Student: The target is an excisionase family DNA binding protein from Rhodobacterales.

Target sequence: MPSQINKTSNKPRTLLTVRQVAELDNCSEKTVRRAIAAGLLEALRVGPGGRLLRIDPAAHAAYRQAQNW

Starting nanobody, numbered sequentially along the chain: QVQLQESGGGLVQPGGSLRLSCAASGFTFSDYIMSWVRQAPEKGLEWVSTIDPNTGKAYYKDSVKGRFTVSRDNAKNTLYLQMNSLKPEDAAQYYCARLGPYDSSGNYGYADLRGQGTQVTVSS

Folding the sequences together gives this model.
């Protein structure tokens, strides 16, 4: 369980799951995970053991823009 | 009125540096993911960099990593792009773009406001 949330901003950090990104991009979760593994989409590892992936909206925005050229 | 205005472009030799500015007005700048995009002659728009409105975390196209630094000053409603080690392929019209709001909606995937741009020319 994380003991502290990032407090450097006036707004709560909004994070997306792999599933949410896949739904927004109309692709499979596997595609999203491959993009993360390839370094194209930055993700945070959270939770016990770092198994949960979360994506910042700004990282997702950058990923989309890189795909659109 | 809602507006973005870029400045700071110019002519520079290869290896040179420029600092671009983008002044925002008429909206809550700190709510928005902001990006720099560019367009060279006979090419489409190309993404350069994106910056988080809250943490200042920055993302870059691979070809500019290590050479360009995006930053923002939310108190001054201004977005910046420091461009170092400029190459001929960096020559373009540079635009700042407001993406949709920072949230889980995905609307940040589309630029809904863009300035008129500032020209960067790289030649000896």

Tutor: All structures and binding effects here are computed predictions, not experimental measurements.

Student: The first variant changes the binder's I to V at position 33, D to Y at 52, N to Q at 54 and L to Q at 99. What happens?

Tutor: On the target, these originally touch P57, A58 and A61 (I33), A58 (D52), S9 (N54) and Q65 (L99). Predicted binding is much weaker, and no reliable pose emerges to single out a cause. The starting design remains the baseline.

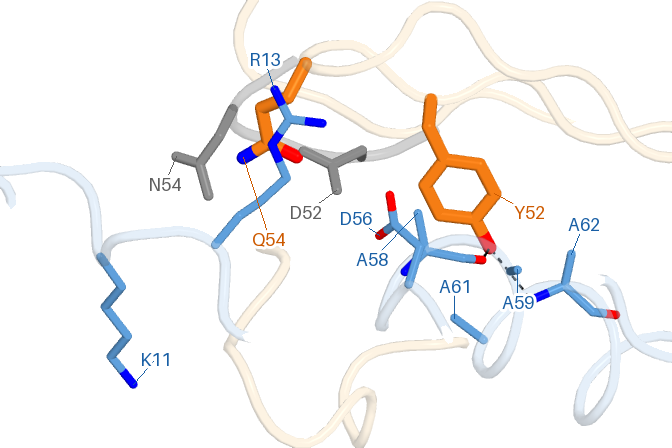
D to Y at 52 and N to Q at 54 near target K11, R13, D56 and A58, with old side chains gray, new ones orange and target residues blue. The close-ups each come from a single predicted structure, whose polar contacts are dashed; the text counts only contacts that most of the models share.

Student: What about G to V at position 106, in CDR3?

Tutor: The glycine backbone hydrogen-bonds to target R64. Predicted affinity decreases. Valine only grazes R64, the pose shifts, and binder Y102 trades target D56 and P57 for L16 and L24. The loop may need glycine's flexibility.

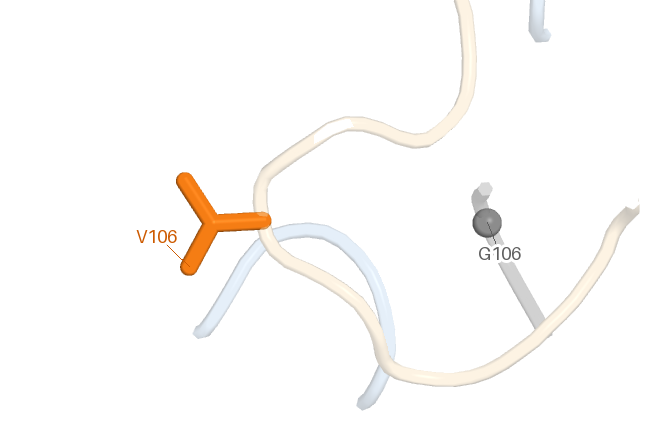
G to V at 106, with the old binder overlaid on the new pose.

Student: And Y to R at position 59, D to A at 103, S to D at 105 and G to P at 106?

Tutor: Binder Y59 rests against target E42, A58, A59 and A62. D103 and S105 make only glancing contacts, and G106 bonds to target R64. The set is predicted to impair binding severely, leaving no dependable pose. Losing the tyrosine ring or stiffening the loop could contribute.

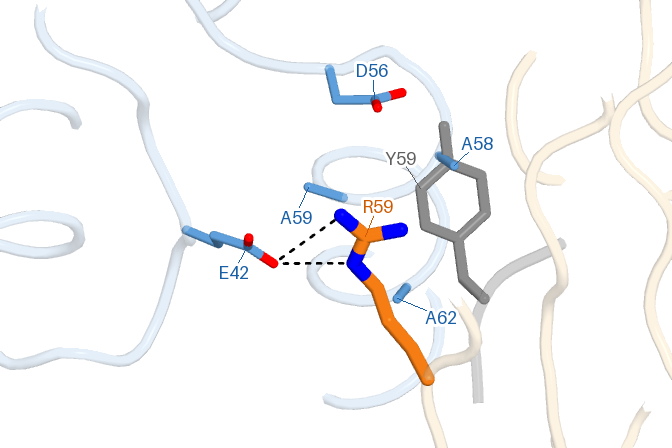
Y to R at 59 near target E42, A58, A59 and A62.

Student: What does N to F at position 54 do?

Tutor: This CDR2 asparagine hydrogen-bonds to target S9. Predicted binding is essentially unchanged, so the baseline stays. Phenylalanine just brushes target I5 and T8, suggesting that the original bond contributes little.

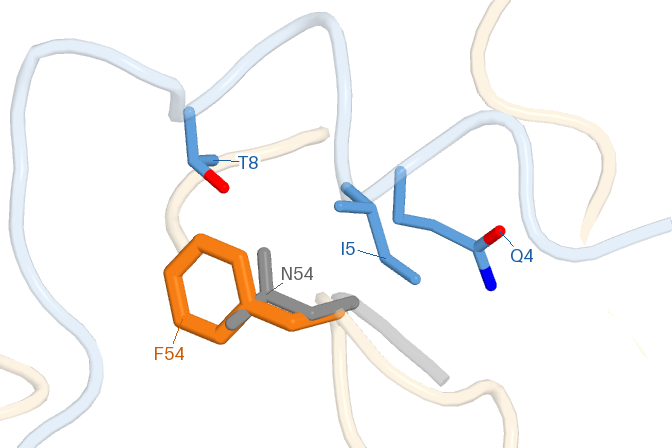
N to F at 54 near target Q4, I5 and T8, with the old binder overlaid on the new pose.

Student: How about D to S at position 52?

Tutor: The aspartate touches target A58 and lies close to the similarly negative D56. Predicted binding is stronger, and this becomes the baseline. Serine makes little contact with either, while binder Y59 gains a hydrogen bond to target E42. A small neutral residue probably relieves repulsion without crowding the site.

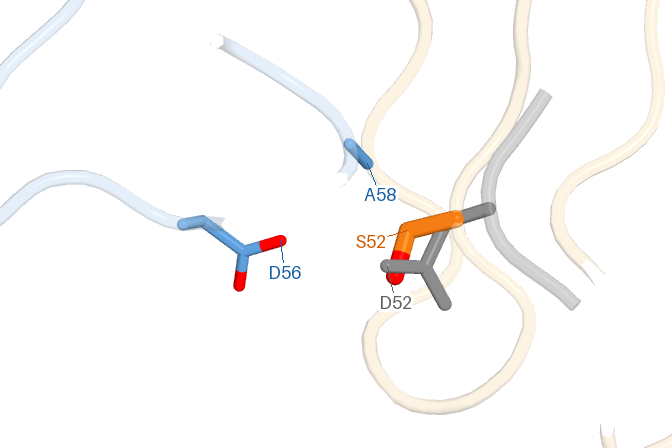
D to S at 52 beside target D56 and A58.

Student: What follows from S to L at position 52, P to S at 53, D to N at 103 and Y to P at 108?

Tutor: The first three touch the target lightly, but binder Y108 lies against target P57, H60 and A61 and hydrogen-bonds to H60. Predicted affinity decreases sharply. Without a trustworthy pose, the contacts cannot say which mutation is responsible.

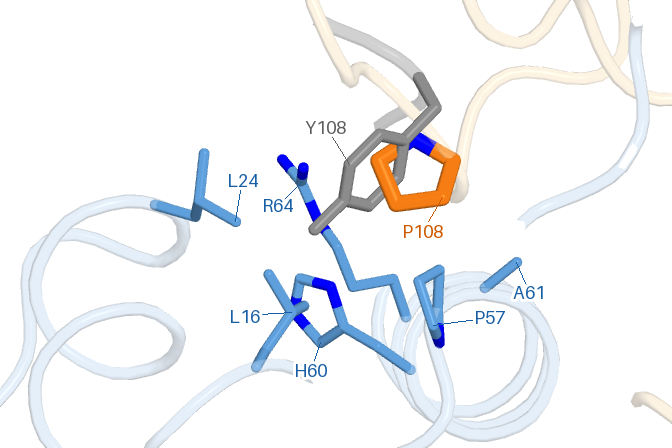
Y to P at 108 near target P57, H60, A61 and R64.

Student: And D to Y at position 103 alone?

Tutor: The aspartate skims target T14 and P57. The mutation is predicted to be harmless but no real help, and is not kept. In a shifted pose, the tyrosine meets target T8 and binder Y108 reaches L24 and R64, but binder Y102 loses target D56. Gains and losses may cancel.

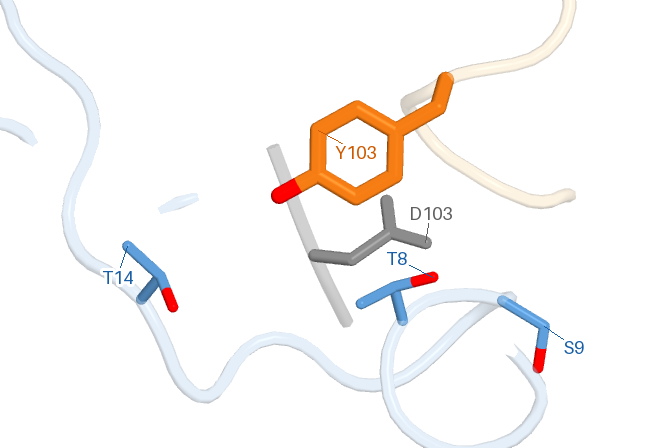
D to Y at 103 near target T8, S9 and T14, with the old binder overlaid on the new pose.

Student: What about S to L at position 52 by itself?

Tutor: The serine sits lightly beside target D56 and A58. Predicted binding is greatly reduced, with no reliable pose. Leucine is probably too bulky here, which could be enough to explain the earlier four-mutation variant containing it.

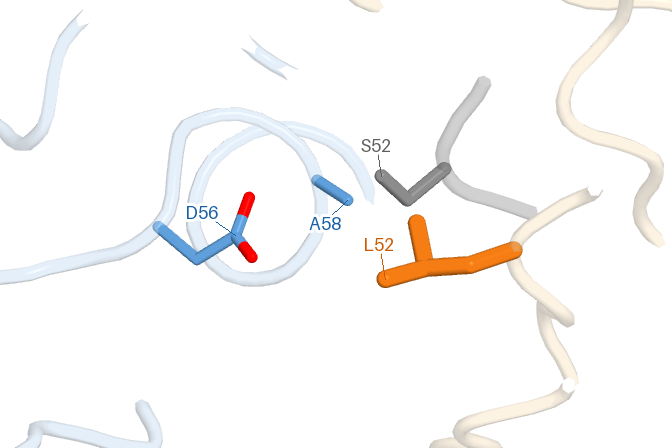
S to L at 52 beside target D56 and A58.

Student: How do T to I at position 50, N to D at 54 and A to G at 58 fare?

Tutor: Binder T50 hydrogen-bonds to target Q65, N54 now grazes target S9, K11 and R13, and the binder's own A58 has no consistent contact. Predicted binding is improved, and all three join the baseline. I50 nestles against target A61, A62 and Q65, D54 forms a salt bridge with target R13, and G58 stays uninvolved. The pose shifts, costing binder S35 and W47 their hydrogen bonds to Q65. Covering the helix's alanines with a hydrophobic side chain may outweigh that loss, though no mutation is isolated.

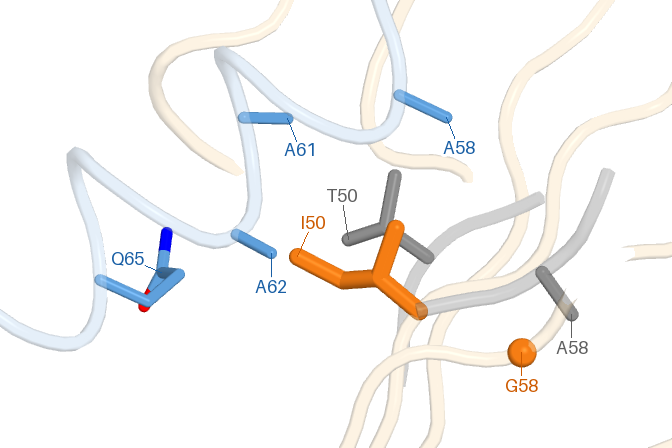
T to I at 50 and A to G at binder position 58, with target A58, A61, A62 and Q65.

Student: What about A to I at position 111?

Tutor: This CDR3 alanine has no lasting contact with the target. Predicted binding is about unchanged, and alanine stays. Isoleucine finds no partner either, which likely explains the indifference.

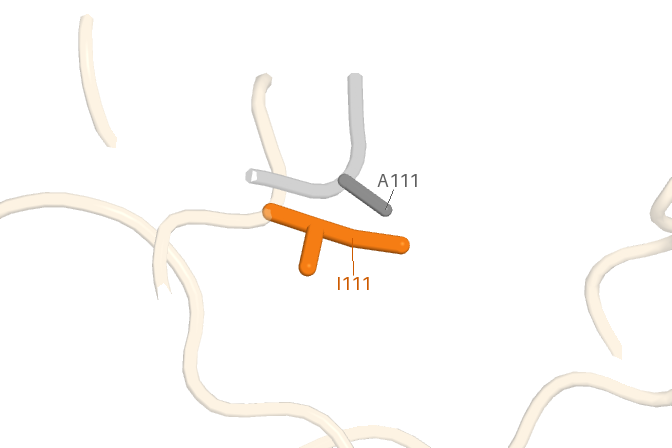
A to I at 111, with no target residue near enough to draw.

Student: And D to W at position 54?

Tutor: That removes the salt bridge to target R13. Predicted affinity holds roughly steady, so the baseline keeps aspartate. Tryptophan leans on target P57, while CDR3 loses hydrogen bonds to target D56 and R64. Position 54 seems tolerant, and its salt bridge dispensable.

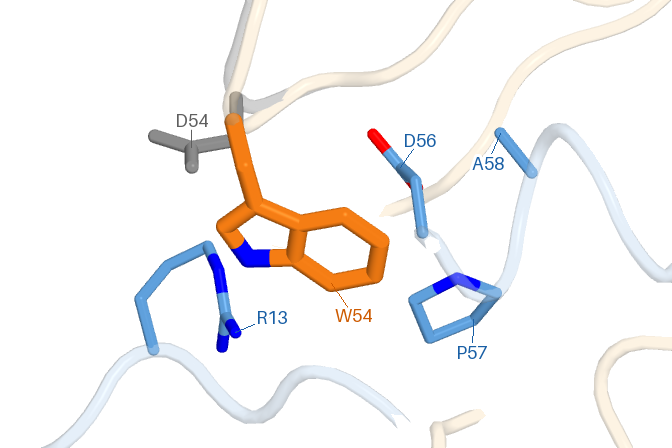
D to W at 54 near target R13, D56 and P57.

Student: What comes of I to L at position 50, Y to N at 59 and Y to T at 108?

Tutor: All three cover the target helix, and the tyrosines hydrogen-bond to target E42 and H60, respectively. Predicted binding is far weaker. In the shifted pose, L50 still covers target alanines, but N59 keeps only A62, and T108 makes a backbone hydrogen bond with target R64. Lost aromatic packing is a plausible cause, though the effects cannot be separated.

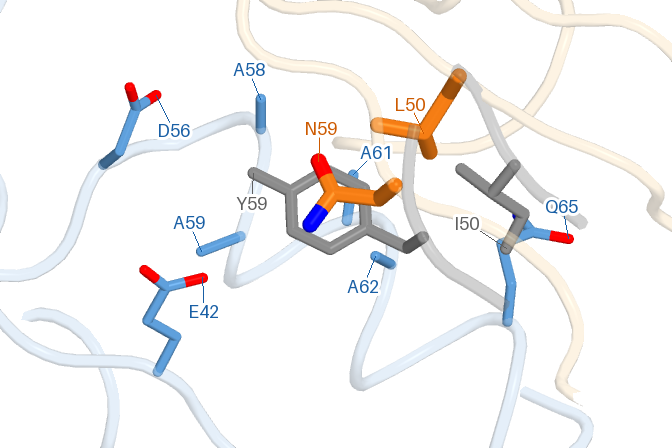
Y to N at 59 and I to L at 50 near target E42, A58, A61 and A62.

Student: Suppose we have S to F at position 52, Y to A at 102 and G to F at 106?

Tutor: In this baseline, binder S52 and Y102 both hydrogen-bond to target D56, Y102 also touches P57, and G106 bonds to target R64. The combination is predicted to be very harmful, and no convincing pose forms. Crowding at 52 would fit the leucine result, but either CDR3 mutation could add to it.

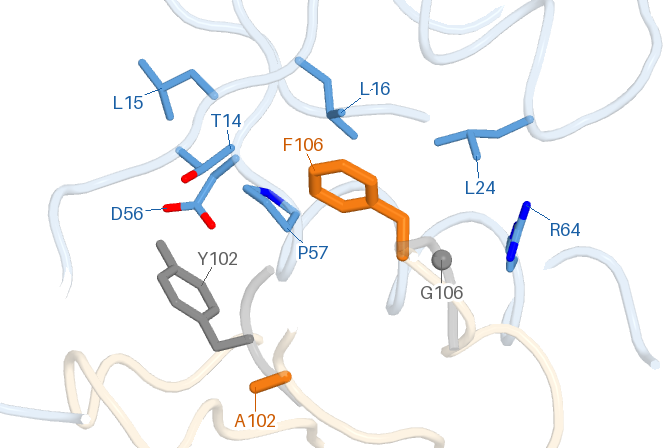
G to F at 106 and Y to A at 102 near target L24, D56, P57 and R64.

Student: And S to Y at position 52, with Y to H at both 59 and 102?

Tutor: These replace the binder's hydrogen-bonding partners for target D56 and E42. Predicted affinity decreases steeply. The pose is too uncertain to read, although bulk at 52 is again a suspect.

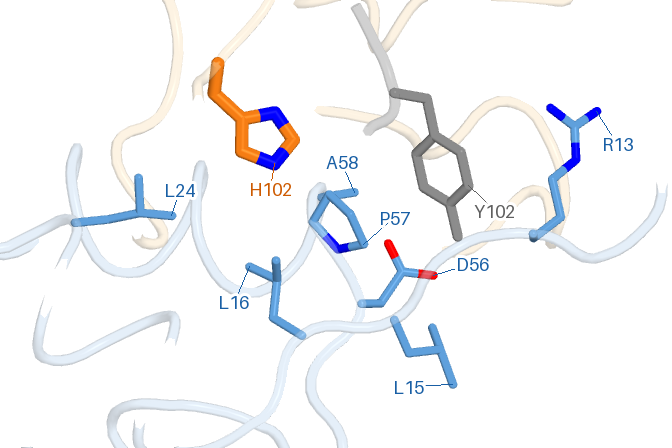
Y to H at 102 near target L16, D56 and P57, with the variant overlaid on the earlier design's pose.

Student: What about S to T at position 52?

Tutor: Serine supplies a hydrogen bond to target D56. The mutation is predicted to impair binding, so serine stays. Threonine only brushes target D56 and A58. Its extra methyl group may keep the hydroxyl from lining up.

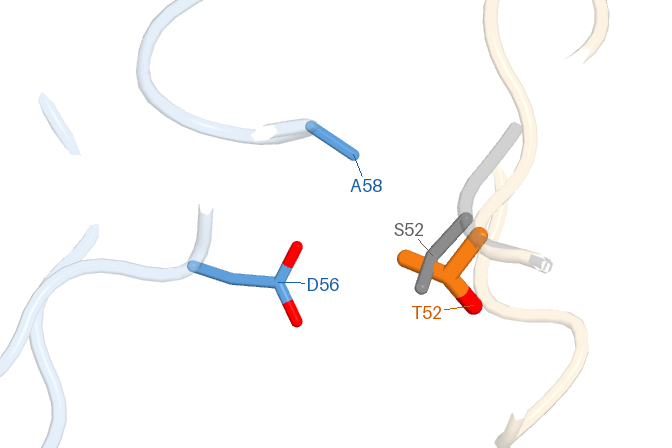
S to T at 52 beside target D56 and A58.

Student: How about P to D at position 53, D to Y at 103, Y to D at 108 and Y to L at 110?

Tutor: Binder P53 and Y110 have no stable contacts, D103 grazes target P57, and Y108 covers target P57, H60 and A61. Predicted affinity increases, making this the baseline. The pose shifts: Y103 lies against target Q20 and L24, while D108 touches L24 and makes a backbone hydrogen bond with target R64, which binder G106 releases. Binder Y102 leaves target D56 and gains L16 and L24, and L110 remains free. Better aromatic coverage of those leucines may offset having binder D53 and D54 near the negative target D56. No single mutation earns the credit, and tyrosine at 103 alone makes little difference on an earlier baseline.

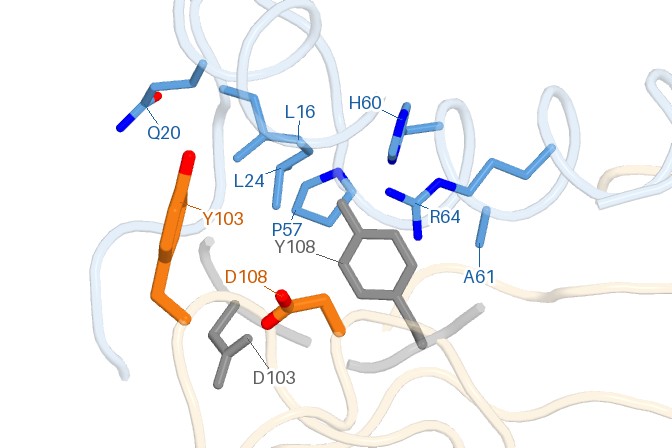
Y to D at 108 and D to Y at 103 near target Q20, L24, H60 and R64.

Student: Which design is best overall?

Tutor: That one, with a confidently modelled interface and much stronger predicted binding than the start. It carries I50, S52, D53, D54, G58, Y103, D108 and L110.

Final sequence: QVQLQESGGGLVQPGGSLRLSCAASGFTFSDYIMSWVRQAPEKGLEWVSIISDDTGKGYYKDSVKGRFTVSRDNAKNTLYLQMNSLKPEDAAQYYCARLGPYYSSGNDGLADLRGQGTQVTVSS

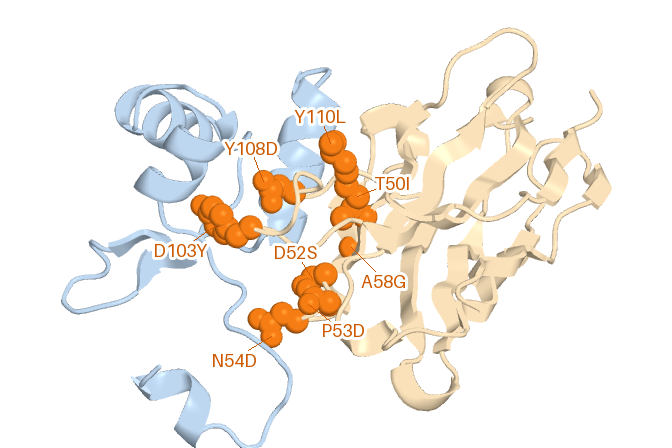
The final complex, with the target pale blue, the binder pale orange and side chains that differ from the start as orange spheres.

Student: So what does this target want from a binder?

Tutor: The predictions favor hydrophobic and aromatic cover for its alanine-rich helix, from P57 to A66, supplied by binder I33, W47, I50 and Y59. Target E42 takes a hydrogen bond from binder Y59 and a salt bridge from K57. In CDR3, they favor aromatic rings reaching the neighboring surface, with Y102 against target L16, L24, P57 and H60, and Y103 against Q20 and L24.

Binder position 52 does best with small, neutral serine facing target D56, and 106 with glycine. Positions 54 and 111 appear tolerant, and 108 can give up its tyrosine in the right company. The predictions argue against aspartate, branching or bulk at 52. Replacing Y59 or Y102 also looks risky, though that evidence comes only from combined mutations.